# Reshaping a minibinder for cell wall binding repeat 2

The target is cell wall binding repeat 2 from Mobiluncus curtisii, and the sequence used may be a single domain of the protein. Its binding site spans strands with exposed nonpolar side chains, flanked by loops and short helical stretches rich in polar groups.

Target sequence: MAGVSAAVADESDAVHVNHLGGDSFTIAQRFHPGYTKVYLVDKSDISASVNVGLYQDAPKIIVDSKDPQWSQTSPLSEVVAASKKATKFPEVKITGSVPQDTVSVNDAVFGGKQPTGDVYVTATPIDTLLTQANIKGSPIIQMNSDGTIPKNSYTGSAINLYCVGAACNARSVVALNPKVIQGATRYSTAIELAKHAHPQGFTKAYLVSGNDQATLLQATSATTDPVLLYNPAVQDPQVKAVTSKLTNLVTLGSEKRFADSKVKTWASDKVPDSAVKKPTLSNQEGITLQVPSGGDFSNGGDIYSIHKDGWAYDASMTINSSGEAVVMYCGSSQTGACSQADVSWIKSKLKDLGIKLAYYAGQQGV

Starting binder, a two-helix design of 69 residues: EKPESKEDVIAFMALLDFHFENLSEEFEEIVNLAKFGDVGSEEFKERMKDFDKKLTMFVNNLKSFVKAL

Computed backbone of the complex, before any changes:
């Protein structure tokens, strides 16, 4: 089951959103039904484990080695239970059992041969994981942290050399005259990767929170559909130009980061009528529905931008479980503290909406 | 106003978490620009100045929250 809650009703013009949970067992079943091998990755080690992402033949199972019960609890216990119904116990590969440098891991995966003649150069763990999630069957070489390209990389023999994201800014990479796959942000870079990998177009994509490397690593094992990144605070026309045309977005990771109505709004700016469950705040003068919940805390609520003409910055607001507002920042101050007049204005706007102000950190004098 | 209830604290922590995550992501982008791009560029300088202001605002609101507890 995809874990979809009882729906906010579907809007006929909005992209359809499905949730596929964030645990490794659920993702493994979705991407690799019937798997006979797994790669174990320690949750404390995700950035150092990007080389595991190049192995796309088996799911990645994220474990917490600091939990003394890690081998007896989900997700690993569920993998073990599922495998007992198979002829063989899954082969387990631990992060440390794969090569630790980018050239050696590509040599191991491709047998020292360049399988298609295309080579991709990346600079950061997020760009590497994103490339691994969208590009199949080609070497993916992460740059050294000093901005150099590793020795003996496949770049010298590439039929097509591509740079992805931050790598495209590096002098050593620019000197090779690569084809550029880059947006202004990781979100638009993901769009450019998807368009590159799917030149005939696509109507479905998987959506991962832009800072969730663990889930992105799990996604590297690998649907043929695009994997895109999500941050409700990033409103990017280049992203919306693509996401607004999709018929289906499948979110990966904690459902609490992906409210259906907010994903639909982020993707296309369309808000379903049934999304209204508390005092309506969207599209009010000075109060803008900016962001669905995206914090680390469970059960996070909507986060709103409060703007007044002449402010350099917006105030930021959410609603507590009793329906009352908490606010931080104020746009009239370069230090984030509001004048008393601005506090009174905010309080008045909230009162017009029937919302009591419970707490405001930006109030002058703090 | 000061946070009077657990609900107020939980809601405000969600605001702090949201803004901290976005500051962290923005700083990572600036670090990448320093590592792989041109630190003499106007883009780098402007992003550093903007980050400084956003971080100052965040810290001041965090301090206010801590004092109100």
């Amino acid at each position: 089951m995809a874990g979809v809650s009882a729906a906010v009703a579907d809007e006929s013009d909005a992209v359809h959103v499905n949730h596929l949970g964030g645990d490794s067992f659920t993702i493994a079943q979705r991407f690799h039904p019937g798997y006979t091998k797994v790669y174990l990755v320690d949750k404390s080690d995700i950035s150092a484990s990007v080389n595991v992402g190049l192995y796309q033949d088996a799911p990645k199972i994220i474990v917490d080695s600091k939990d003394p019960q890690w081998s007896q609890t989900s997700p690993l216990s569920e993998v073990v239970a599922a495998s007992k119904k198979a002829t063989k116990f899954p082969e387990v590969k631990i992060t440390g059992s794969v090569p630790q440098d980018t050239v050696s891991v590509n040599d191991a995966v491709f047998g020292g041969k360049q399988p298609t003649g295309d080579v991709y150069v990346t600079a950061t763990p997020i760009d590497t994981l994103l490339t691994q999630a969208n590009i199949k069957g080609s070497p993916i070489i992460q740059m050294n942290s000093d901005g150099t390209i590793p020795k003996n990389s496949y770049t010298g023999s590439a039929i097509n050399l591509y740079c992805v994201g931050a790598a495209c800014n590096a002098r050593s990479v620019v000197a090779l005259n690569p084809k550029v796959i880059q947006g202004a942000t990781r979100y638009s870079t993901a769009i450019e990767l998807a368009k590159h990998a799917h030149p005939q177009g696509f109507t479905k994509a998987y959506l991962v929170s832009g800072n969730d490397q663990a889930t992105l690593l799990q996604a590297t094992s690998a649907t043929t559909d695009p994997v895109l990144l999500y941050n409700p605070a990033v409103q990017d026309p280049q992203v919306k130009a693509v996401t607004s045309k999709l018929t289906n977005l499948v979110t990966l990771g904690s459902e609490k980061r992906f409210a259906d109505s907010k994903v639909k709004t982020w993707a296309s700016d369309k808000v379903p009528d049934s999304a209204v469950k508390k005092p309506t705040l969207s599209n009010q003068e000075g109060i803008t529905l900016q962001v669905p919940s995206g914090g680390d805390f469970s059960n996070g609520g909507d986060i709103y931008s409060i703007h007044k003409d002449g402010w350099a910055y917006d105030a930021s607001m959410t609603i507590n479980s009793s329906g009352e507002a908490v606010v931080m920042y104020c746009g009239s101050s370069q230090t984030g503290a509001c004048s008393q007049a601005d506090v009174s204005w905010i309080k008045s706007k909230l009162k017009d909406l029937g919302i009591k102000l419970a707490y405001y950190a930006g109030q002058q004098g703090v | 106003e000061k946070p009077e209830s657990k609900e107020d604290v939980i809601a405000f922590m969600a605001l702090l978490d949201f803004h901290f995550e976005n500051l962290s992501e923005e700083f990572e982008e600036i670090v990448n620009l320093a590592k792989f791009g041109d630190v003499g560029s106007e883009e780098f300088k402007e992003r550093m100045k903007d980050f400084d202001k956003k971080l100052t605002m965040f810290v001041n609101n965090l301090k206010s929250f801590v004092k109100a507890l």

All structures here were predicted, and every shift in binding came from a computer's assessment of them rather than from experiment. Each candidate added several changes to the template, the best design up to that point. Residues numbered up to 69 belong to the binder, and those above 100 to the target.

## Candidate 1

The changes were L16→I, T56→R, F58→E and F65→Q. L16 had rested on target M328, T56 had grazed T335, F58 had brushed M328 and Y329, and F65 had lain against Y359.

Predicted binding was much weaker. I16 kept M328, R56 found no steady partner, E58 hydrogen-bonded to Y329, and Q65 to Y359 and the A361 backbone. These bonds may not have repaid the loss of two aromatic rings, since polar groups must shed water to enter an interface.

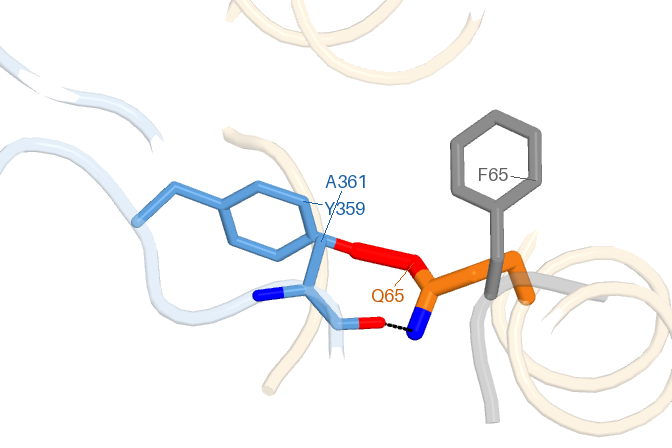
F65→Q beside target Y359 and A361, with the old side chain gray, the new one orange and target residues blue. Dashes in these pictures mark polar contacts in a single prediction; the description keeps to bonds found in a majority of the models.

## Candidate 2

This candidate combined D8→E, L15→G, E21→S and N61→H. D8 had hydrogen-bonded to target N320, and E21 had sat near the like-charged D296. L15 had nestled among I303, S316–T318 and V326–M328, while N61 had bonded to the backbones of Y329 and G336.

Predicted binding weakened sharply, and the binder could not be placed reliably. Glycine probably emptied the leucine's niche and loosened the first helix, though histidine may also have disrupted the bonds at 61.

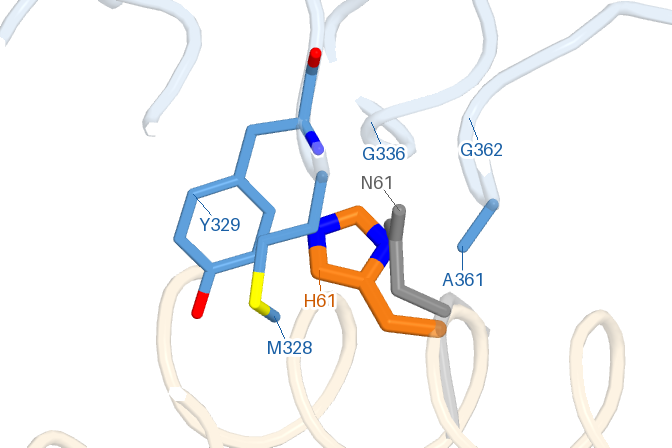
N61→H, laid onto the template's pose, with target M328, Y329, G336, A361 and G362.

## Candidate 3

Next came L33→R, A34→G and K53→I. Neither L33 nor A34, both on the first helix, had held a steady target contact. K53, on the second, had leaned on Y313.

Predicted binding was stronger, and this became the template. R33 reached target Q182 and hydrogen-bonded to the backbones of G183 and A184, while I53 touched both Y313 and Q334. G34 made no lasting contact. Arginine's long reach and several hydrogen-bond donors suit exposed loop carbonyls, but isoleucine's added contact may have mattered too.

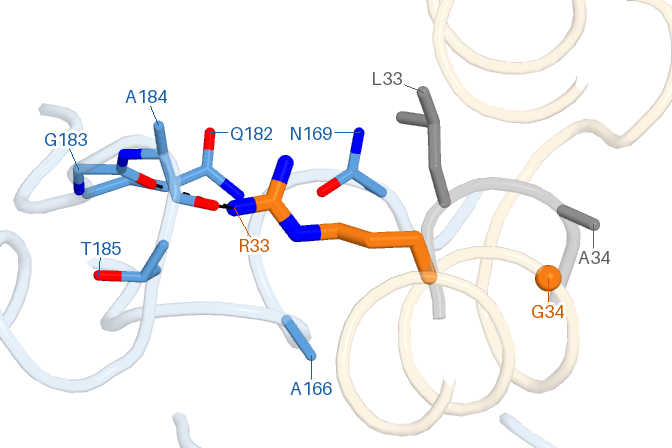
L33→R and A34→G near target N169, Q182, G183 and A184.

## Candidate 4

Here the changes were E1→M, F18→Y, E25→I and M57→R. The E1 backbone had bonded to target Q364, and F18 had sat among A233, Q290, V291, F297 and I303. E25 had hydrogen-bonded to Y187 and N231, and M57 had covered Y313, Y329 and Q334–G336.

The result was weaker predicted binding. M1 spread along L357–Y360, Y18 retained three neighbors, and R57 added bonds to the C330 and S333 backbones. I25 touched R186 and N211 but could not make glutamate's hydrogen bonds, a plausible cost. Placing a charge between two tyrosines at 57 may have been another.

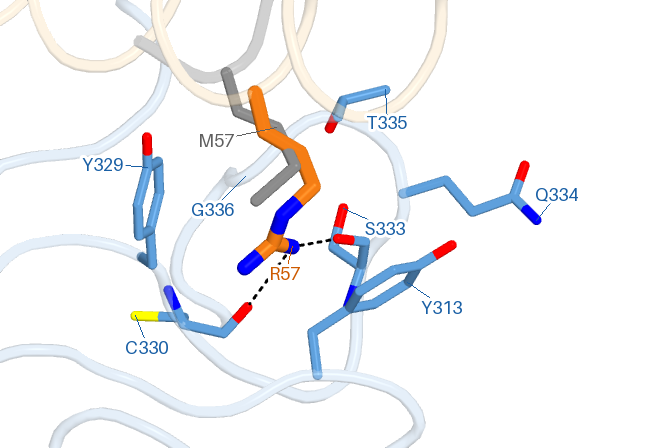
M57→R among target Y313, Y329, C330, S333 and T335.

## Candidate 5

D17→H, R33→L and F65→L were tried together. D17 had lacked a regular partner, R33 had gripped the target's Q182–A184 loop, and F65 had rested on Y359.

Predicted binding came out far weaker. H17 only skimmed F297, L33 skimmed N169, and L65 scarcely reached Y359. The likely explanation is that contacts at two distant parts of the site were surrendered with little in return.

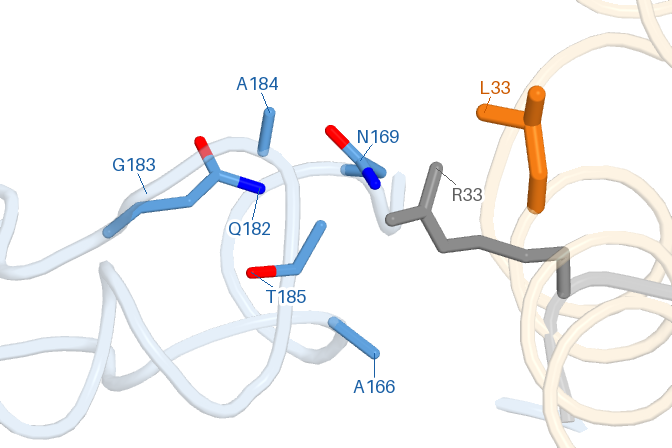
R33→L beside target N169, Q182, G183 and A184.

## Candidate 6

This set comprised E1→Q, F18→V, E21→L and K35→S. E1 had bonded to target Q364, F18 had occupied the patch around V291 and I303, E21 had hydrogen-bonded to N231, and K35 had grazed S145.

The candidate's predicted binding was weaker. Q1 bonded to the A358 backbone and S35 still grazed S145, but V18 touched only F297 and L21 merely brushed N211. Valine was probably too short to replace the ring, and leucine gave up the bond to N231.

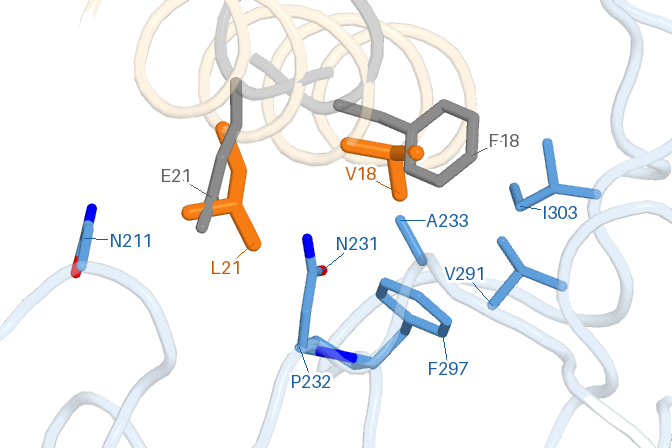
F18→V and E21→L with target N211, N231, V291, F297 and I303.

## Candidate 7

The changes were E1→P, L15→N and K54→L. E1 had bonded to target Q364, L15 had filled its niche on the strands, and K54 had made no steady contact.

Predicted binding was much weaker, with no trustworthy placement of the binder. Asparagine is close to leucine in size but polar, so it probably suited the surface of I303, V326 and M328 poorly.

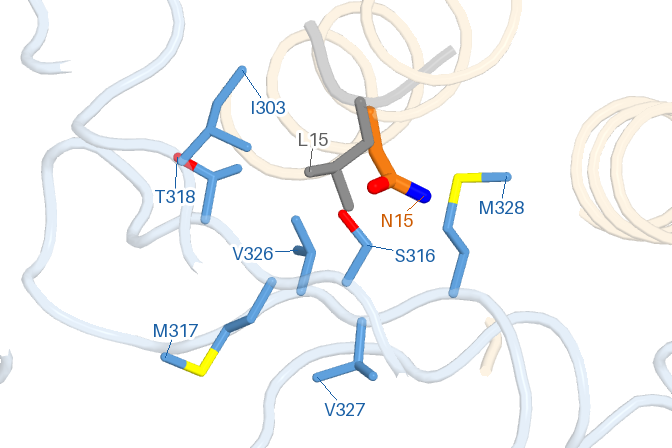
L15→N, overlaid on the template's pose, among target I303, S316–T318 and V326–M328.

## Candidate 8

This candidate carried E1→M, D8→T, A14→E and F18→Y. E1 had bonded to target Q364 and D8 to N320. A14 had just reached G300 and I303, and F18 had lain against residues including Q290 and V291.

Predicted binding grew stronger, making this the new template. M1 lay along L357–Y360, and T8 kept the N320 bond while adding V326 and A358. E14 met N299 and bonded to the G300 backbone. Y18 hydrogen-bonded to Q290 while keeping A233, V291 and I303.

The set seems to have extended nonpolar contact while satisfying nearby polar groups. M1 and Y18 had also appeared in candidate 4, so their presence alone did not guarantee a gain.

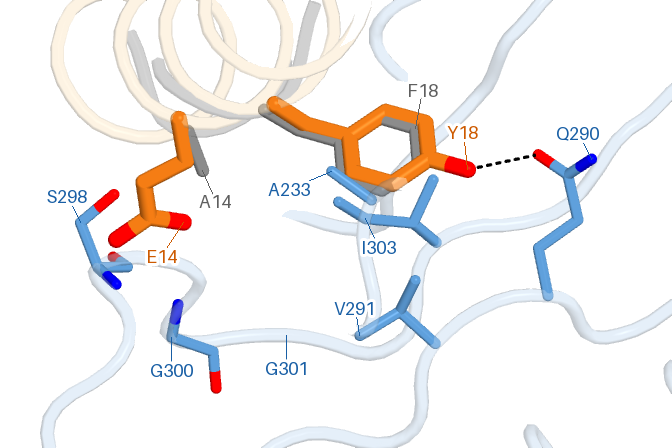
F18→Y and A14→E with target A233, Q290, V291, G300 and I303.

## Candidate 9

M1→E, Y18→F, R33→L and I53→K restored four starting residues. M1 had covered target L357–Y360, Y18 had bonded to Q290, R33 had held the G183–A184 backbone, and I53 had touched Y313 and Q334.

Far weaker binding was predicted. E1 touched only Y360, F18 lacked the Q290 bond, L33 shifted to N169, and K53 hardly met Y313. These four positions evidently mattered as a group, though their shares could not be separated.

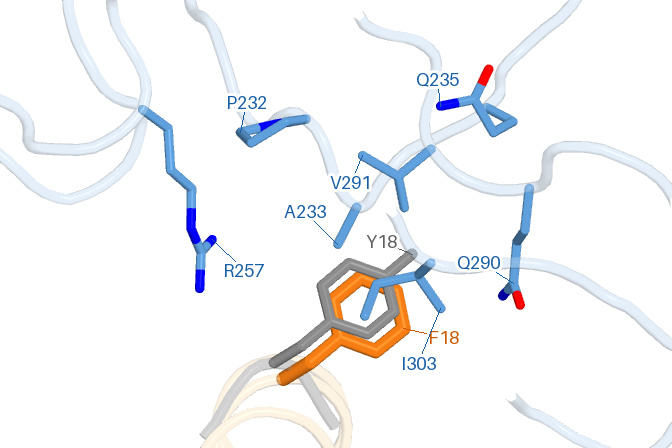
Y18→F near target A233, Q290, V291 and I303.

## Candidate 10

T8→E, L16→F, Y18→F and H19→W all fell on the first helix. T8 had bonded to target N320 and Y18 to Q290. L16 had rested on M328, and H19 had bonded to S316 beside M328 and Y329.

Predicted binding weakened greatly, and no dependable complex emerged. Two bulkier side chains may have crowded M328 and pushed the helix away.

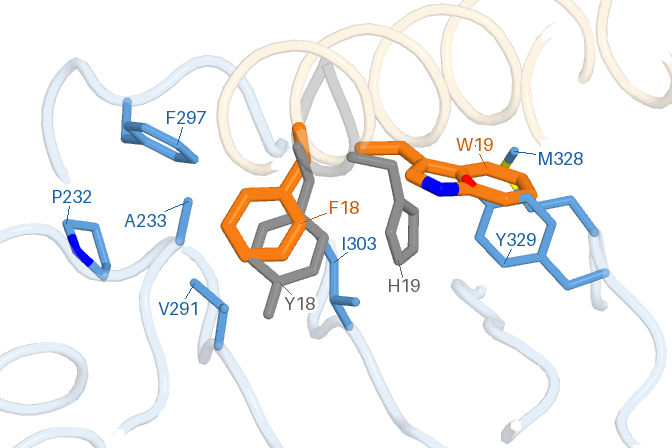
Y18→F and H19→W, laid onto the template's pose, with target V291, I303, M328 and Y329.

## Candidate 11

The changes were E7→R, L16→M and F65→Q. E7 had touched target N320 and bonded to S322, L16 had met M328, and F65 had lain on Y359.

Predicted binding was far weaker, and the binder's position was uncertain. Reversing the charge at 7 may have cost the S322 bond. Losing the ring at 65 is another suspect, as in candidates 1 and 5.

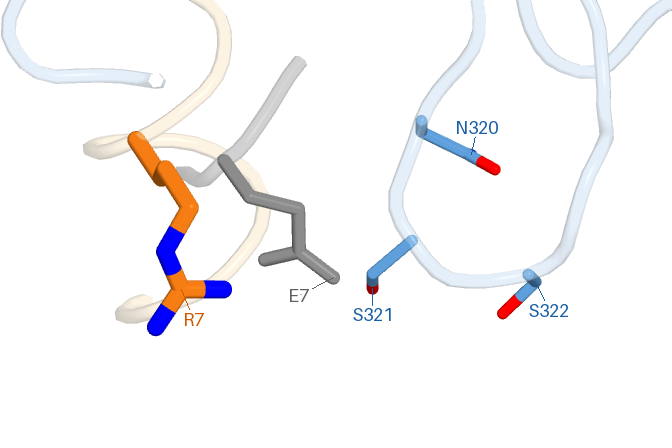
E7→R beside target N320, S321 and S322.

## Candidate 12

This candidate joined P3→Y, A11→I, E14→A and L15→A. P3 had touched target Y359, A11 had sat against N320 and V326, E14 had bonded to G300, and L15 had filled its niche.

The prediction was for much weaker binding, without a reliable pose. Alanine favors helices, so missing bulk at 15 is a likelier cause than lost helicity. Isoleucine may also have been too large at 11.

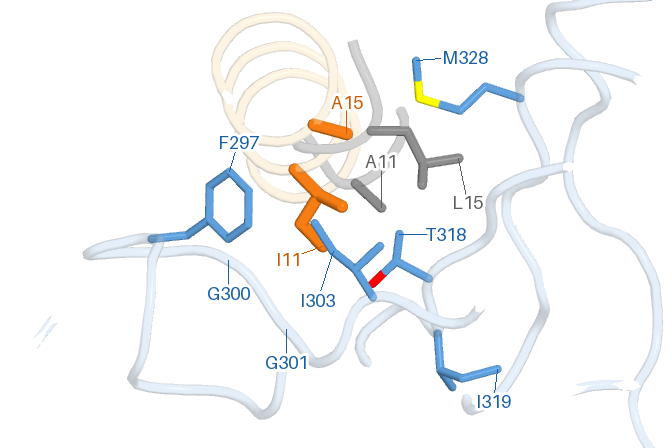
L15→A and A11→I with target F297, I303, T318 and M328.

## Candidate 13

K2→E, D17→W and N60→F came next. K2 had grazed target A358 and Y359, D17 had hydrogen-bonded to S298, and N60 to the T335 backbone.

Predicted binding was weaker. E2 had no steady partner, W17 only brushed N299, and F60 settled against G336 and A337. Two hydrogen bonds had been traded for rings that apparently gained little from these loops.

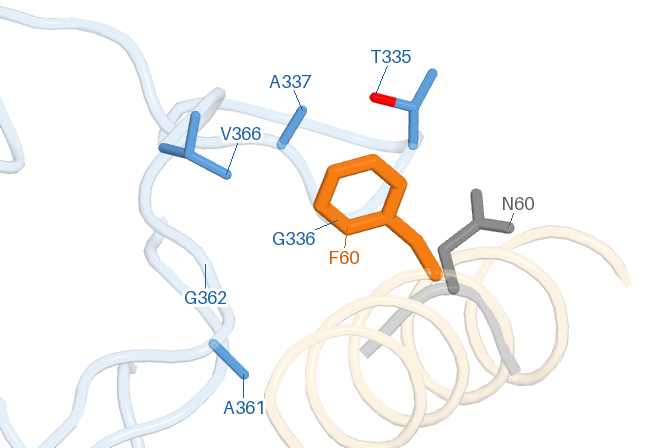
N60→F beside target T335, G336 and A337.

## Candidate 14

The changes were T8→D, Y18→F and A68→G. T8 had bonded to target N320 and touched V326 and A358, Y18 had bonded to Q290, and A68 had skimmed Y359.

Binding was predicted to be weaker. D8 kept the N320 bond but lost the nonpolar contacts and sat near the negative E324. F18 touched only A233 and I303, and G68 had no steady contact. Charge repulsion and the missing hydroxyl may both have contributed.

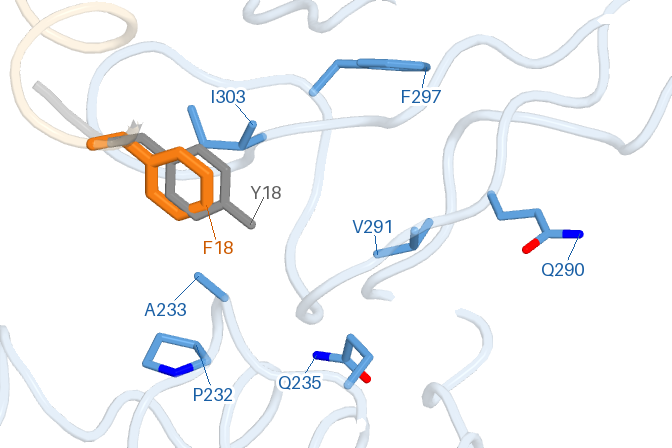
Y18→F with target A233, Q290, V291 and I303.

## What the target wants from a binder

Candidate 8 was best overall, with a confidently modelled interface and much stronger predicted binding than the start. It carried E1→M, D8→T, A14→E, F18→Y, L33→R, A34→G and K53→I.

Final sequence: MKPESKETVIAFMELLDYHFENLSEEFEEIVNRGKFGDVGSEEFKERMKDFDIKLTMFVNNLKSFVKAL

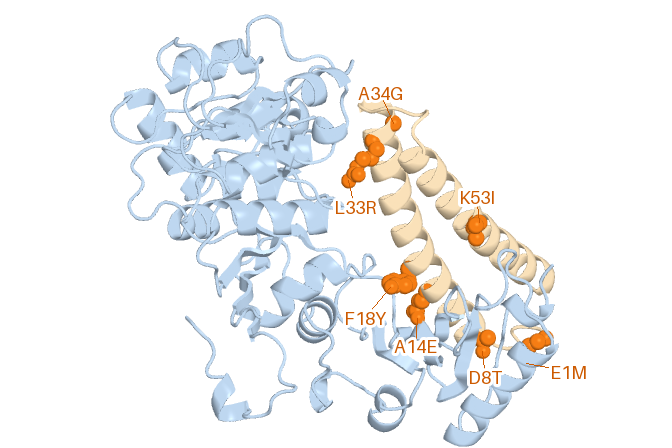
The final complex, with the target pale blue, the binder pale orange and side chains that differ from the start as orange spheres.

No change was tested alone, so these preferences are inferred. The predictions favor a nonpolar center, with binder L15 in the strand niche, F12 and L16 against target M328, and a small A11. They also favor nonpolar M1 and F65 at Y359, I53 and M57 at Y313, and uncharged T8 near E324.

Around that center they favor hydrogen bonding: binder E14, Y18 and H19 to target G300, Q290 and S316; E21 and E25 to N231; and R33, N60 and N61 to loop backbones.

The predictions argue against shrinking L15 or making it polar, replacing the ring at 65, crowding M328, and exchanging hydrogen-bonding residues at the rim for nonpolar ones.